The binder covers a surface of DNA polymerase subunit beta from Acidianus where short strands run between helices, with hydrophobic side chains bordered by acidic ones. The binder is a nanobody (VHH) that reaches this surface mainly through its CDR3 and CDR2 loops. All structures and binding effects described here are inferred by computation, not observed.

Target sequence: MAEDLIRRLEELVSKYDFMFSDFVEKYKTEFPKSTLILFGSRGRGTNRPSSDFDLLSIFERVEDRFLLASKILSLSPFLPIDIIVITKDELKERIIMQMLKEGCKSVYDGLSLNLCK

Starting nanobody: DVQLVESGGGSVQAGGSLRLSCAASGKTFSISMMGWFRQAPGKEREGVAAGAVRSPLTYYADSVKGRFTVSLDNAENTVYLQMNSLKPEDTALYYCAAATYRFIFSKKPRFYDYWGQGTQVTVSS

Predicted structure:
Amino acid sequence: MAEDLIRRLEELVSKYDFMFSDFVEKYKTEFPKSTLILFGSRGRGTNRPSSDFDLLSIFERVEDRFLLASKILSLSPFLPIDIIVITKDELKERIIMQMLKEGCKSVYDGLSLNLCK
Amino acid sequence: DVQLVESGGGSVQAGGSLRLSCAASGKTFSISMMGWFRQAPGKEREGVAAGAVRSPLTYYADSVKGRFTVSLDNAENTVYLQMNSLKPEDTALYYCAAATYRFIFSKKPRFYDYWGQGTQVTVSS
Repeated sequence: MAEDLIRRLEELVSKYDFMFSDFVEKYKTEFPKSTLILFGSRGRGTNRPSSDFDLLSIFERVEDRFLLASKILSLSPFLPIDIIVITKDELKERIIMQMLKEGCKSVYDGLSLNLCK
Repeated sequence: DVQLVESGGGSVQAGGSLRLSCAASGKTFSISMMGWFRQAPGKEREGVAAGAVRSPLTYYADSVKGRFTVSLDNAENTVYLQMNSLKPEDTALYYCAAATYRFIFSKKPRFYDYWGQGTQVTVSS
């Protein structure tokens, strides 16, 4: 019972690490003029192996943010991603500032925003 | 301000179906997402299913995929949750929620501004 749970968790960690690396490479290719931030428990380093990938994707301009979110999610349809799409101007929004303050990691910084020291 | 009223909860035998409805009223133009969350005793509130307004984009928790279907009726400002093949593990208080952040598509409770009072779903074996 405990041994099976540990093995399943280790397999999950390895699977997600590979899938996330693959997702990031596809993301960089498709959206080079953007910044991608990992936040939430994974951004803080307090996550469980099964935790979602909470991602913030930042662009200079966004015309249809739900369509853009859909395109981003399609890059890895089996990875448990929770995506937020904003513009640079929306970084000042209180809820965005607060979640970044709680801890984050810059996964790709094509806009050179230098967030998440 | 937005008010949310759930209906459709109740008791059902395992394998049965229920359909939850949630009607939104007030400043509904500002709603960007509507969804369903649930909380079982002693557990944290979890996202079940959600949909973006004016987009086919939907989300489902892994535990309900293939069994639950979320749908939105923008003309009626109503979100539905069709729950099929119900299991005792689905027993929980189900909450309707709405988000007004135009930039957010998320299943996390912190991004939903308005919440219903909840409707109980009980699935007996």

Residues are numbered sequentially along each chain, not by an antibody scheme. Each candidate is made from and compared with the reference, the best design so far, initially the starting nanobody. Mutations are always in the binder.

## Candidate 1: S32→A and F103→W

S32 in CDR1 rests against target F66. F103 in CDR3 lies among target R65, I84, I86, E90, E93, I95 and I96, and its backbone hydrogen-bonds to that of V85. With both mutations, predicted affinity is about unchanged, and the reference stays. A32 has no persistent contact, while W103 keeps the isoleucines but loses the charged neighbors and the V85 bond. A larger ring appears tolerable here, at least in this pairing.

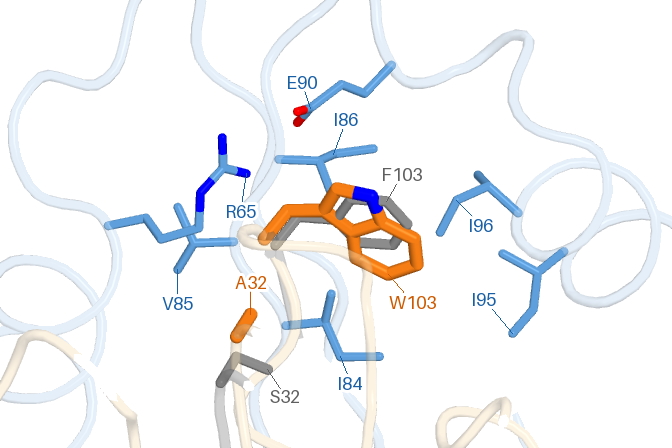
F103→W and S32→A, with target R65, I84, I86, I95 and I96; old side chains are gray, new ones orange and target residues blue. Here and below, any dashes link polar atoms that lie close in one sampled model; the description keeps to bonds found in a majority of the models.

## Candidate 2: S55→G and R110→L

S55 in CDR2 grazes target F66, and R110 in CDR3 forms a salt bridge with target E102. The candidate ranks lower in silico and is dropped. The model cannot place it reliably on the target. Leucine cannot pair with glutamate, and glycine may loosen CDR2, so either mutation could be responsible.

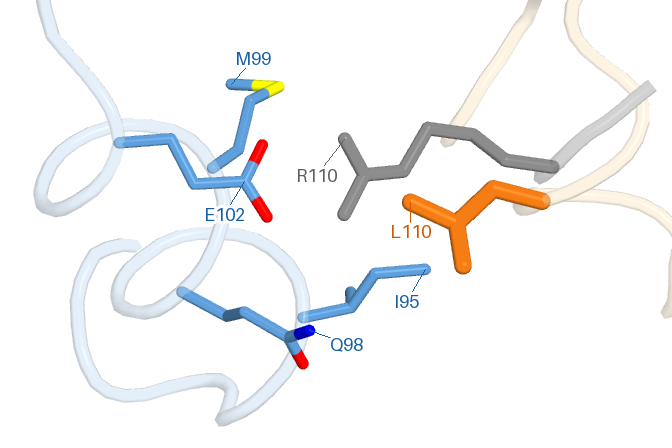
R110→L, with target I95, Q98, M99 and E102.

## Candidate 3: Y59→F and F103→Y

Y59 in CDR2 has no lasting target contact, while F103 sits between the target's isoleucines and the charged R65, E90 and E93. Predicted affinity increases greatly, and this candidate becomes the reference.

F59 now meets target L73. Y103 retains R65, I86, E93, I95, I96 and the V85 backbone bond, and binder K108 gains a salt bridge to target D82. Some contacts lapse, including binder S32 with F66 and binder F105 with L73. Removing a hydroxyl plausibly suits the leucine, and adding one suits a site with a polar rim, but the two contributions cannot be separated.

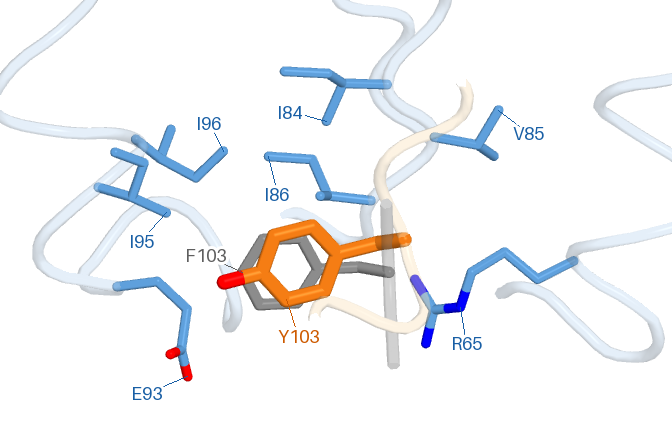
F103→Y, with target R65, V85, I86, E93, I95 and I96.

## Candidate 4: R54→Q

R54 in CDR2 only brushes target F66. The modelled interface deteriorates sharply, and the mutation is discarded. Q54 is just as marginal, yet binder Y103 loses target I95 and binder K108 packs less closely against D54. Local contacts do not explain the loss; arginine may support the loop's shape or complement the target's acidic surface from a distance.

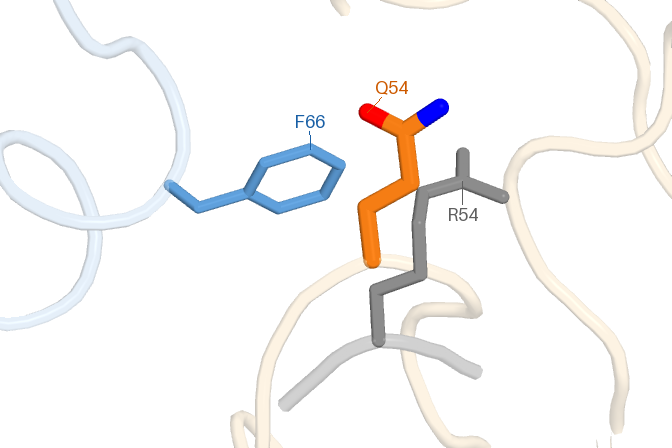
R54→Q, with target F66.

## Candidate 5: L57→P and K107→L

L57 in CDR2 lies against target S70, and K107 in CDR3 forms a salt bridge with target D52. The pair is computed to be unfavorable and is not kept. P57 shifts to target L73, L107 only skims D82, and binder S55 loses F66. Proline may distort CDR2, or leucine may be ill suited to the acidic patch.

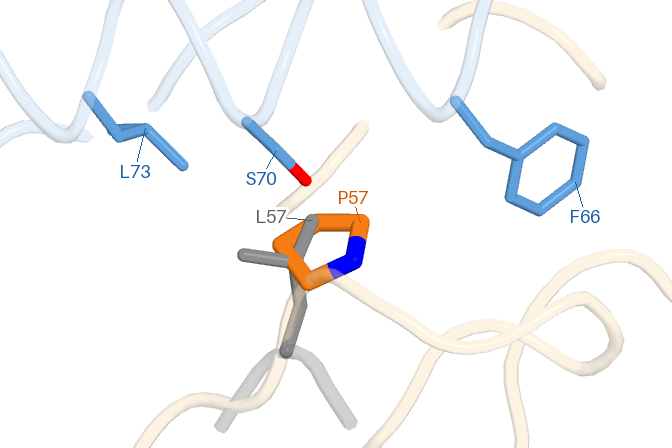
L57→P, with target F66, S70 and L73.

## Candidate 6: Y103→V

Y103 spans target R65, I86, E93, I95 and I96. With valine, predicted affinity decreases steeply, so tyrosine stays. No dependable binding geometry emerges. A short, branched side chain probably cannot fill a site that accommodates phenylalanine, tyrosine and tryptophan.

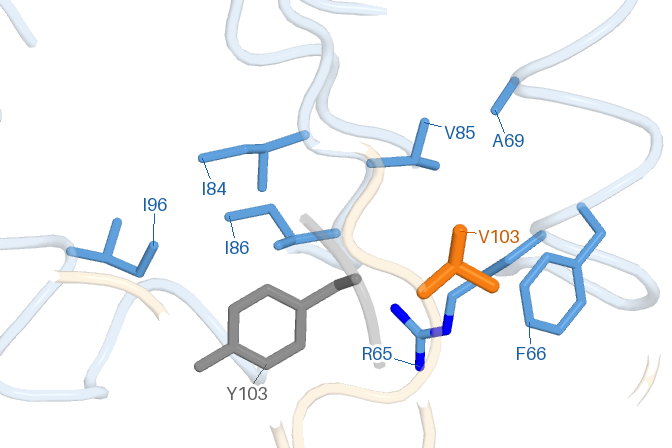
Y103→V, with target R65, I84, V85, I86 and I96.

## Candidate 7: K108→Y

K108 in CDR3 forms salt bridges with target D52, D54 and D82. The candidate underperforms badly in silico and is set aside. Its position on the target is uncertain. Tyrosine removes the positive charge from a cluster of carboxylates and adds a rigid ring, which likely costs the binder an electrostatic anchor.

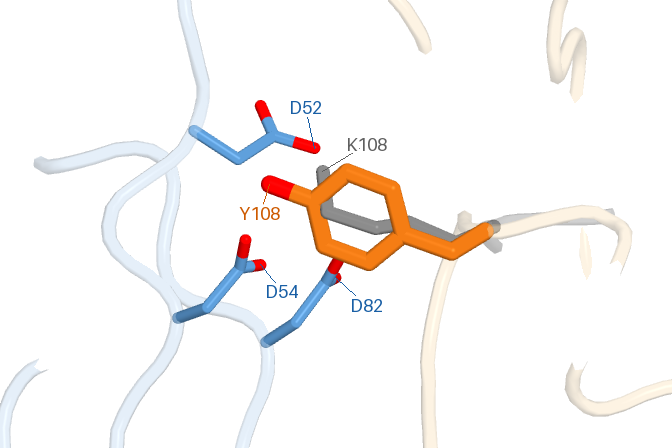
K108→Y, with the variant overlaid on the earlier design's pose beside target D52, D54 and D82.

## Candidate 8: R102→N and K107→N

R102 in CDR3 pairs with target E90 but also lies near the like-charged R65, while K107 pairs with D52. The computed ranking is essentially level, and the reference is retained. N102 and N107 make only glancing contact with R65 and D82, respectively. Neither salt bridge seems essential, although relief of repulsion from R65 could mask a cost.

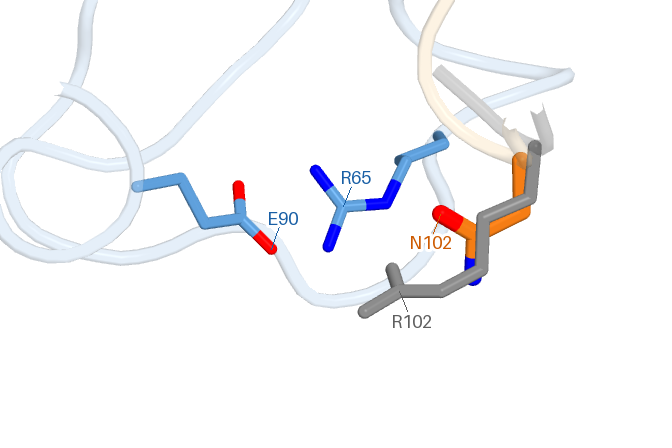
R102→N, with target R65 and E90.

## Candidate 9: F111→L

F111 in CDR3 nestles against target F39, I95 and M99. The mutation is computed to be strongly unfavorable and is rejected. L111 keeps I95 and M99 and trades F39 for I84, while binder K108 loses its salt bridges to D52 and D82. New backbone hydrogen bonds from binder R102 and K107 do not compensate. The flat ring may hold CDR3 in a position that lets K108 reach the aspartates.

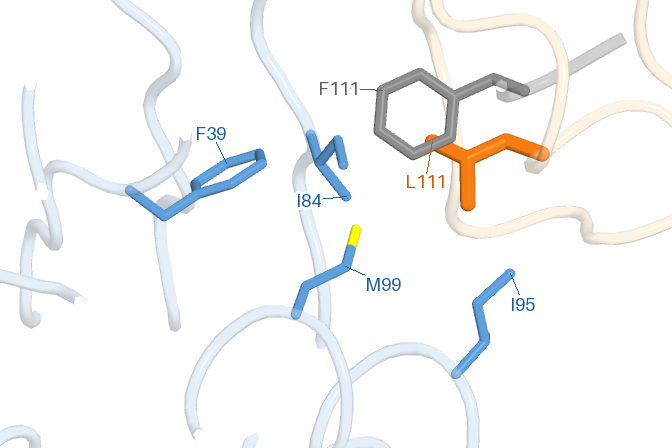
F111→L, with target F39, I84, I95 and M99.

## Candidate 10: S106→G and K107→G

S106 in CDR3 sits against target D82 and hydrogen-bonds to it, next to the K107 salt bridge with D52. Predicted affinity decreases markedly, and the reference stands. The model finds no convincing arrangement of the complex. Since candidate 8 tolerates losing the lysine, the missing serine hydroxyl or the flexibility of consecutive glycines is the likelier cause.

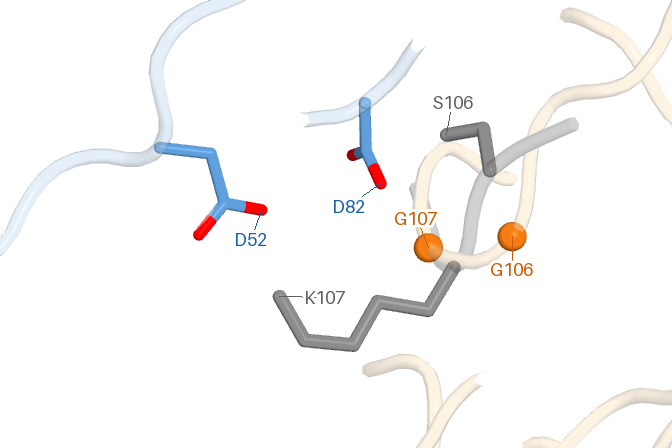
S106→G and K107→G, with target D52 and D82.

## Candidate 11: S55→T and F111→Y

In the reference, S55 contacts target F66, and F111 contacts F39, I95 and M99. This candidate performs comparably in silico and is not adopted. T55 keeps F66, and Y111 keeps I95 and M99 but not F39. Both mutations roughly preserve shape, suggesting that a ring of this size matters more at 111 than the F39 contact itself.

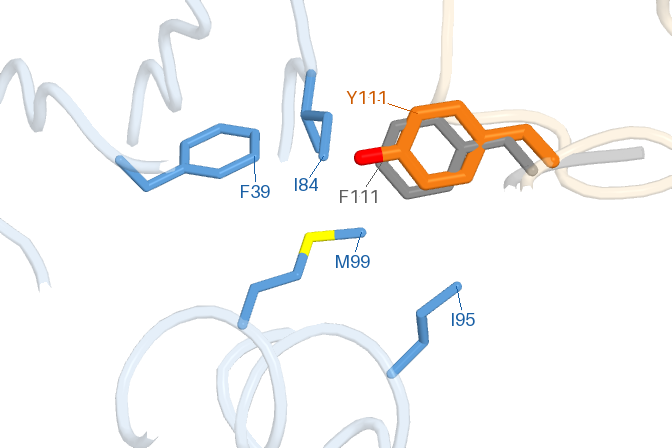
F111→Y, with target F39, I84, I95 and M99.

## Candidate 12: R102→Q and F111→W

R102 lies between target E90 and R65, and F111 occupies the patch formed by F39, I95 and M99. The modelled interface deteriorates substantially, so neither mutation is kept. Q102 has only slight contact with R65. W111 retains the patch and adds I84, but binder Y103 loses I95. Because an amide at 102 is tolerated in candidate 8, crowding by tryptophan is plausible, though no candidate isolates it.

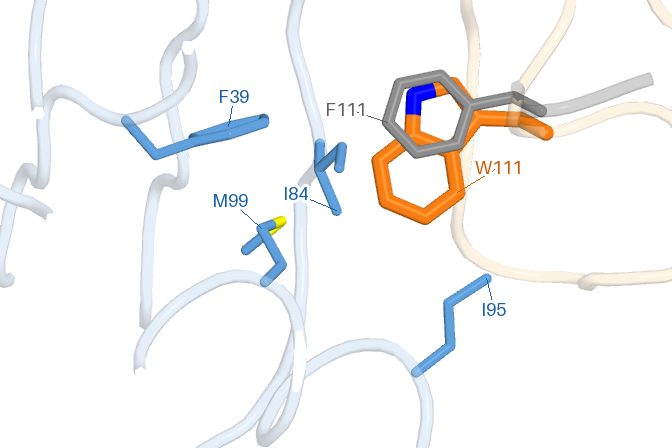
F111→W, with target F39, I84, I95 and M99.

## Candidate 13: S106→F

The small S106 side chain hydrogen-bonds to target D82. The candidate ranks far lower in the predictions, and serine remains. F106 bonds to D82 only through its backbone. Binder Y103 loses I95 and the V85 backbone bond, and binder I104 loses I84, although R102 gains contacts. The bulky ring probably displaces CDR3 from the target strand.

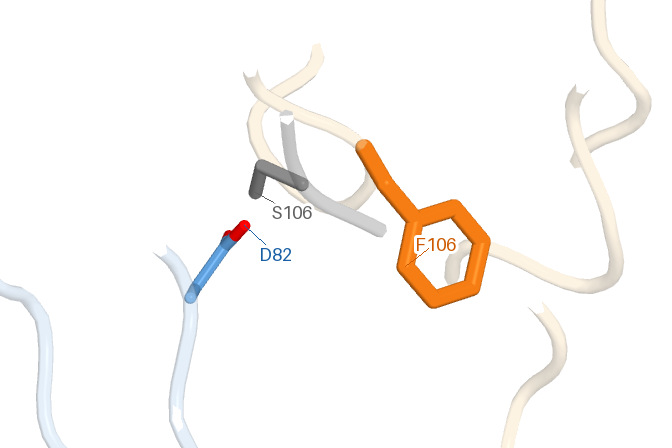
S106→F, with target D82.

## Candidate 14: A99→Q

A99 in CDR3 makes no consistent contact with the target. The glutamine variant outperforms the reference in silico and replaces it. Q99 also stays clear of the target, so contacts do not explain the gain. It may help support the loop from within the nanobody.

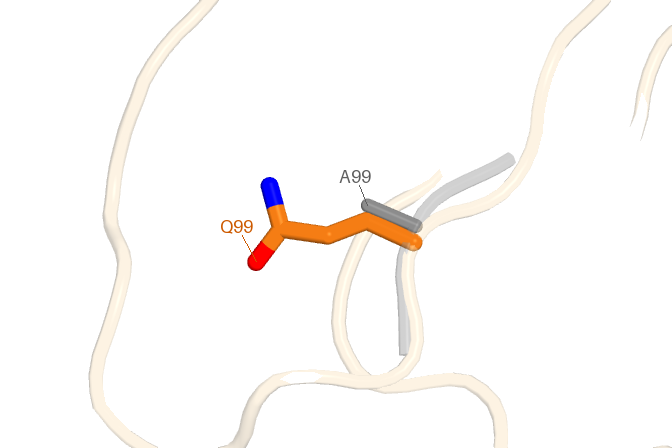
A99→Q, with no target residue near enough to be drawn.

## Candidate 15: S55→L

S55 still rests against target F66. Predicted affinity decreases with leucine, and the reference is unchanged. L55 keeps the F66 contact, but binder Y103 loses a hydrogen bond to target E93 that is present in the reference. The larger side chain may nudge the whole binder, whereas threonine seems small enough to fit.

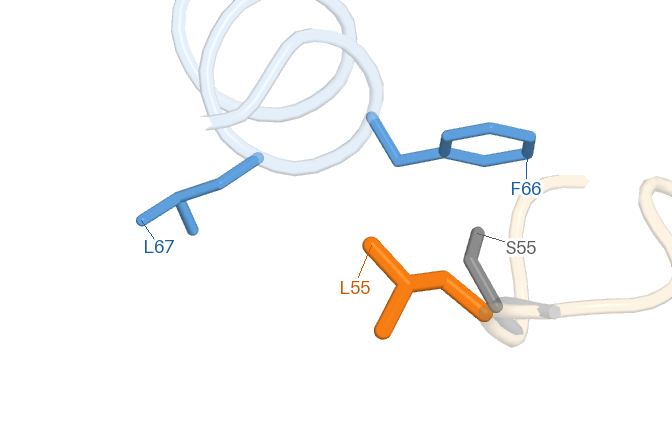
S55→L, with target F66 and L67.

## The final design

The best design overall is candidate 14, carrying Y59→F, A99→Q and F103→Y. It is computed to rank far above the starting nanobody, and its interface is predicted with moderate confidence.

Final sequence: DVQLVESGGGSVQAGGSLRLSCAASGKTFSISMMGWFRQAPGKEREGVAAGAVRSPLTFYADSVKGRFTVSLDNAENTVYLQMNSLKPEDTALYYCAAQTYRYIFSKKPRFYDYWGQGTQVTVSS

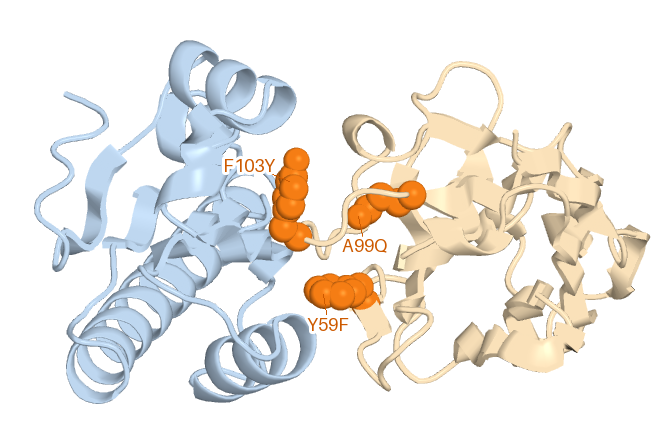
The final complex, with the target pale blue, the binder pale orange and side chains that differ from the start as orange spheres.

## What the predictions favor

CDR3 carries most of the modelled interface, with the backbones of binder Y103 and F105 bonding to target V85 and I83. The predictions favor an aromatic residue at binder position 103, where tyrosine covers target I86, I95 and I96 while hydrogen-bonding to E93. They also favor a phenylalanine-sized ring at 111 against target I95 and M99, serine at 106 beside D82, and lysine at 108 among D52, D54 and D82. The charges at binder positions 102 and 107 appear replaceable together by asparagine, while R110, paired with target E102, is safer retained.

In CDR2, the favored arrangement has serine or threonine at 55 beside target F66, with binder L57 and F59 over L73. Binder R54 and Q99 are favored despite little or no direct contact.

The predictions argue against valine at 103, leucine at 111, bulk at 55 or 106, and tyrosine in place of K108. Tryptophan at 111, proline at 57, leucine at 107 or 110, and glycines in these loops also warrant caution, although each is tested only alongside another mutation.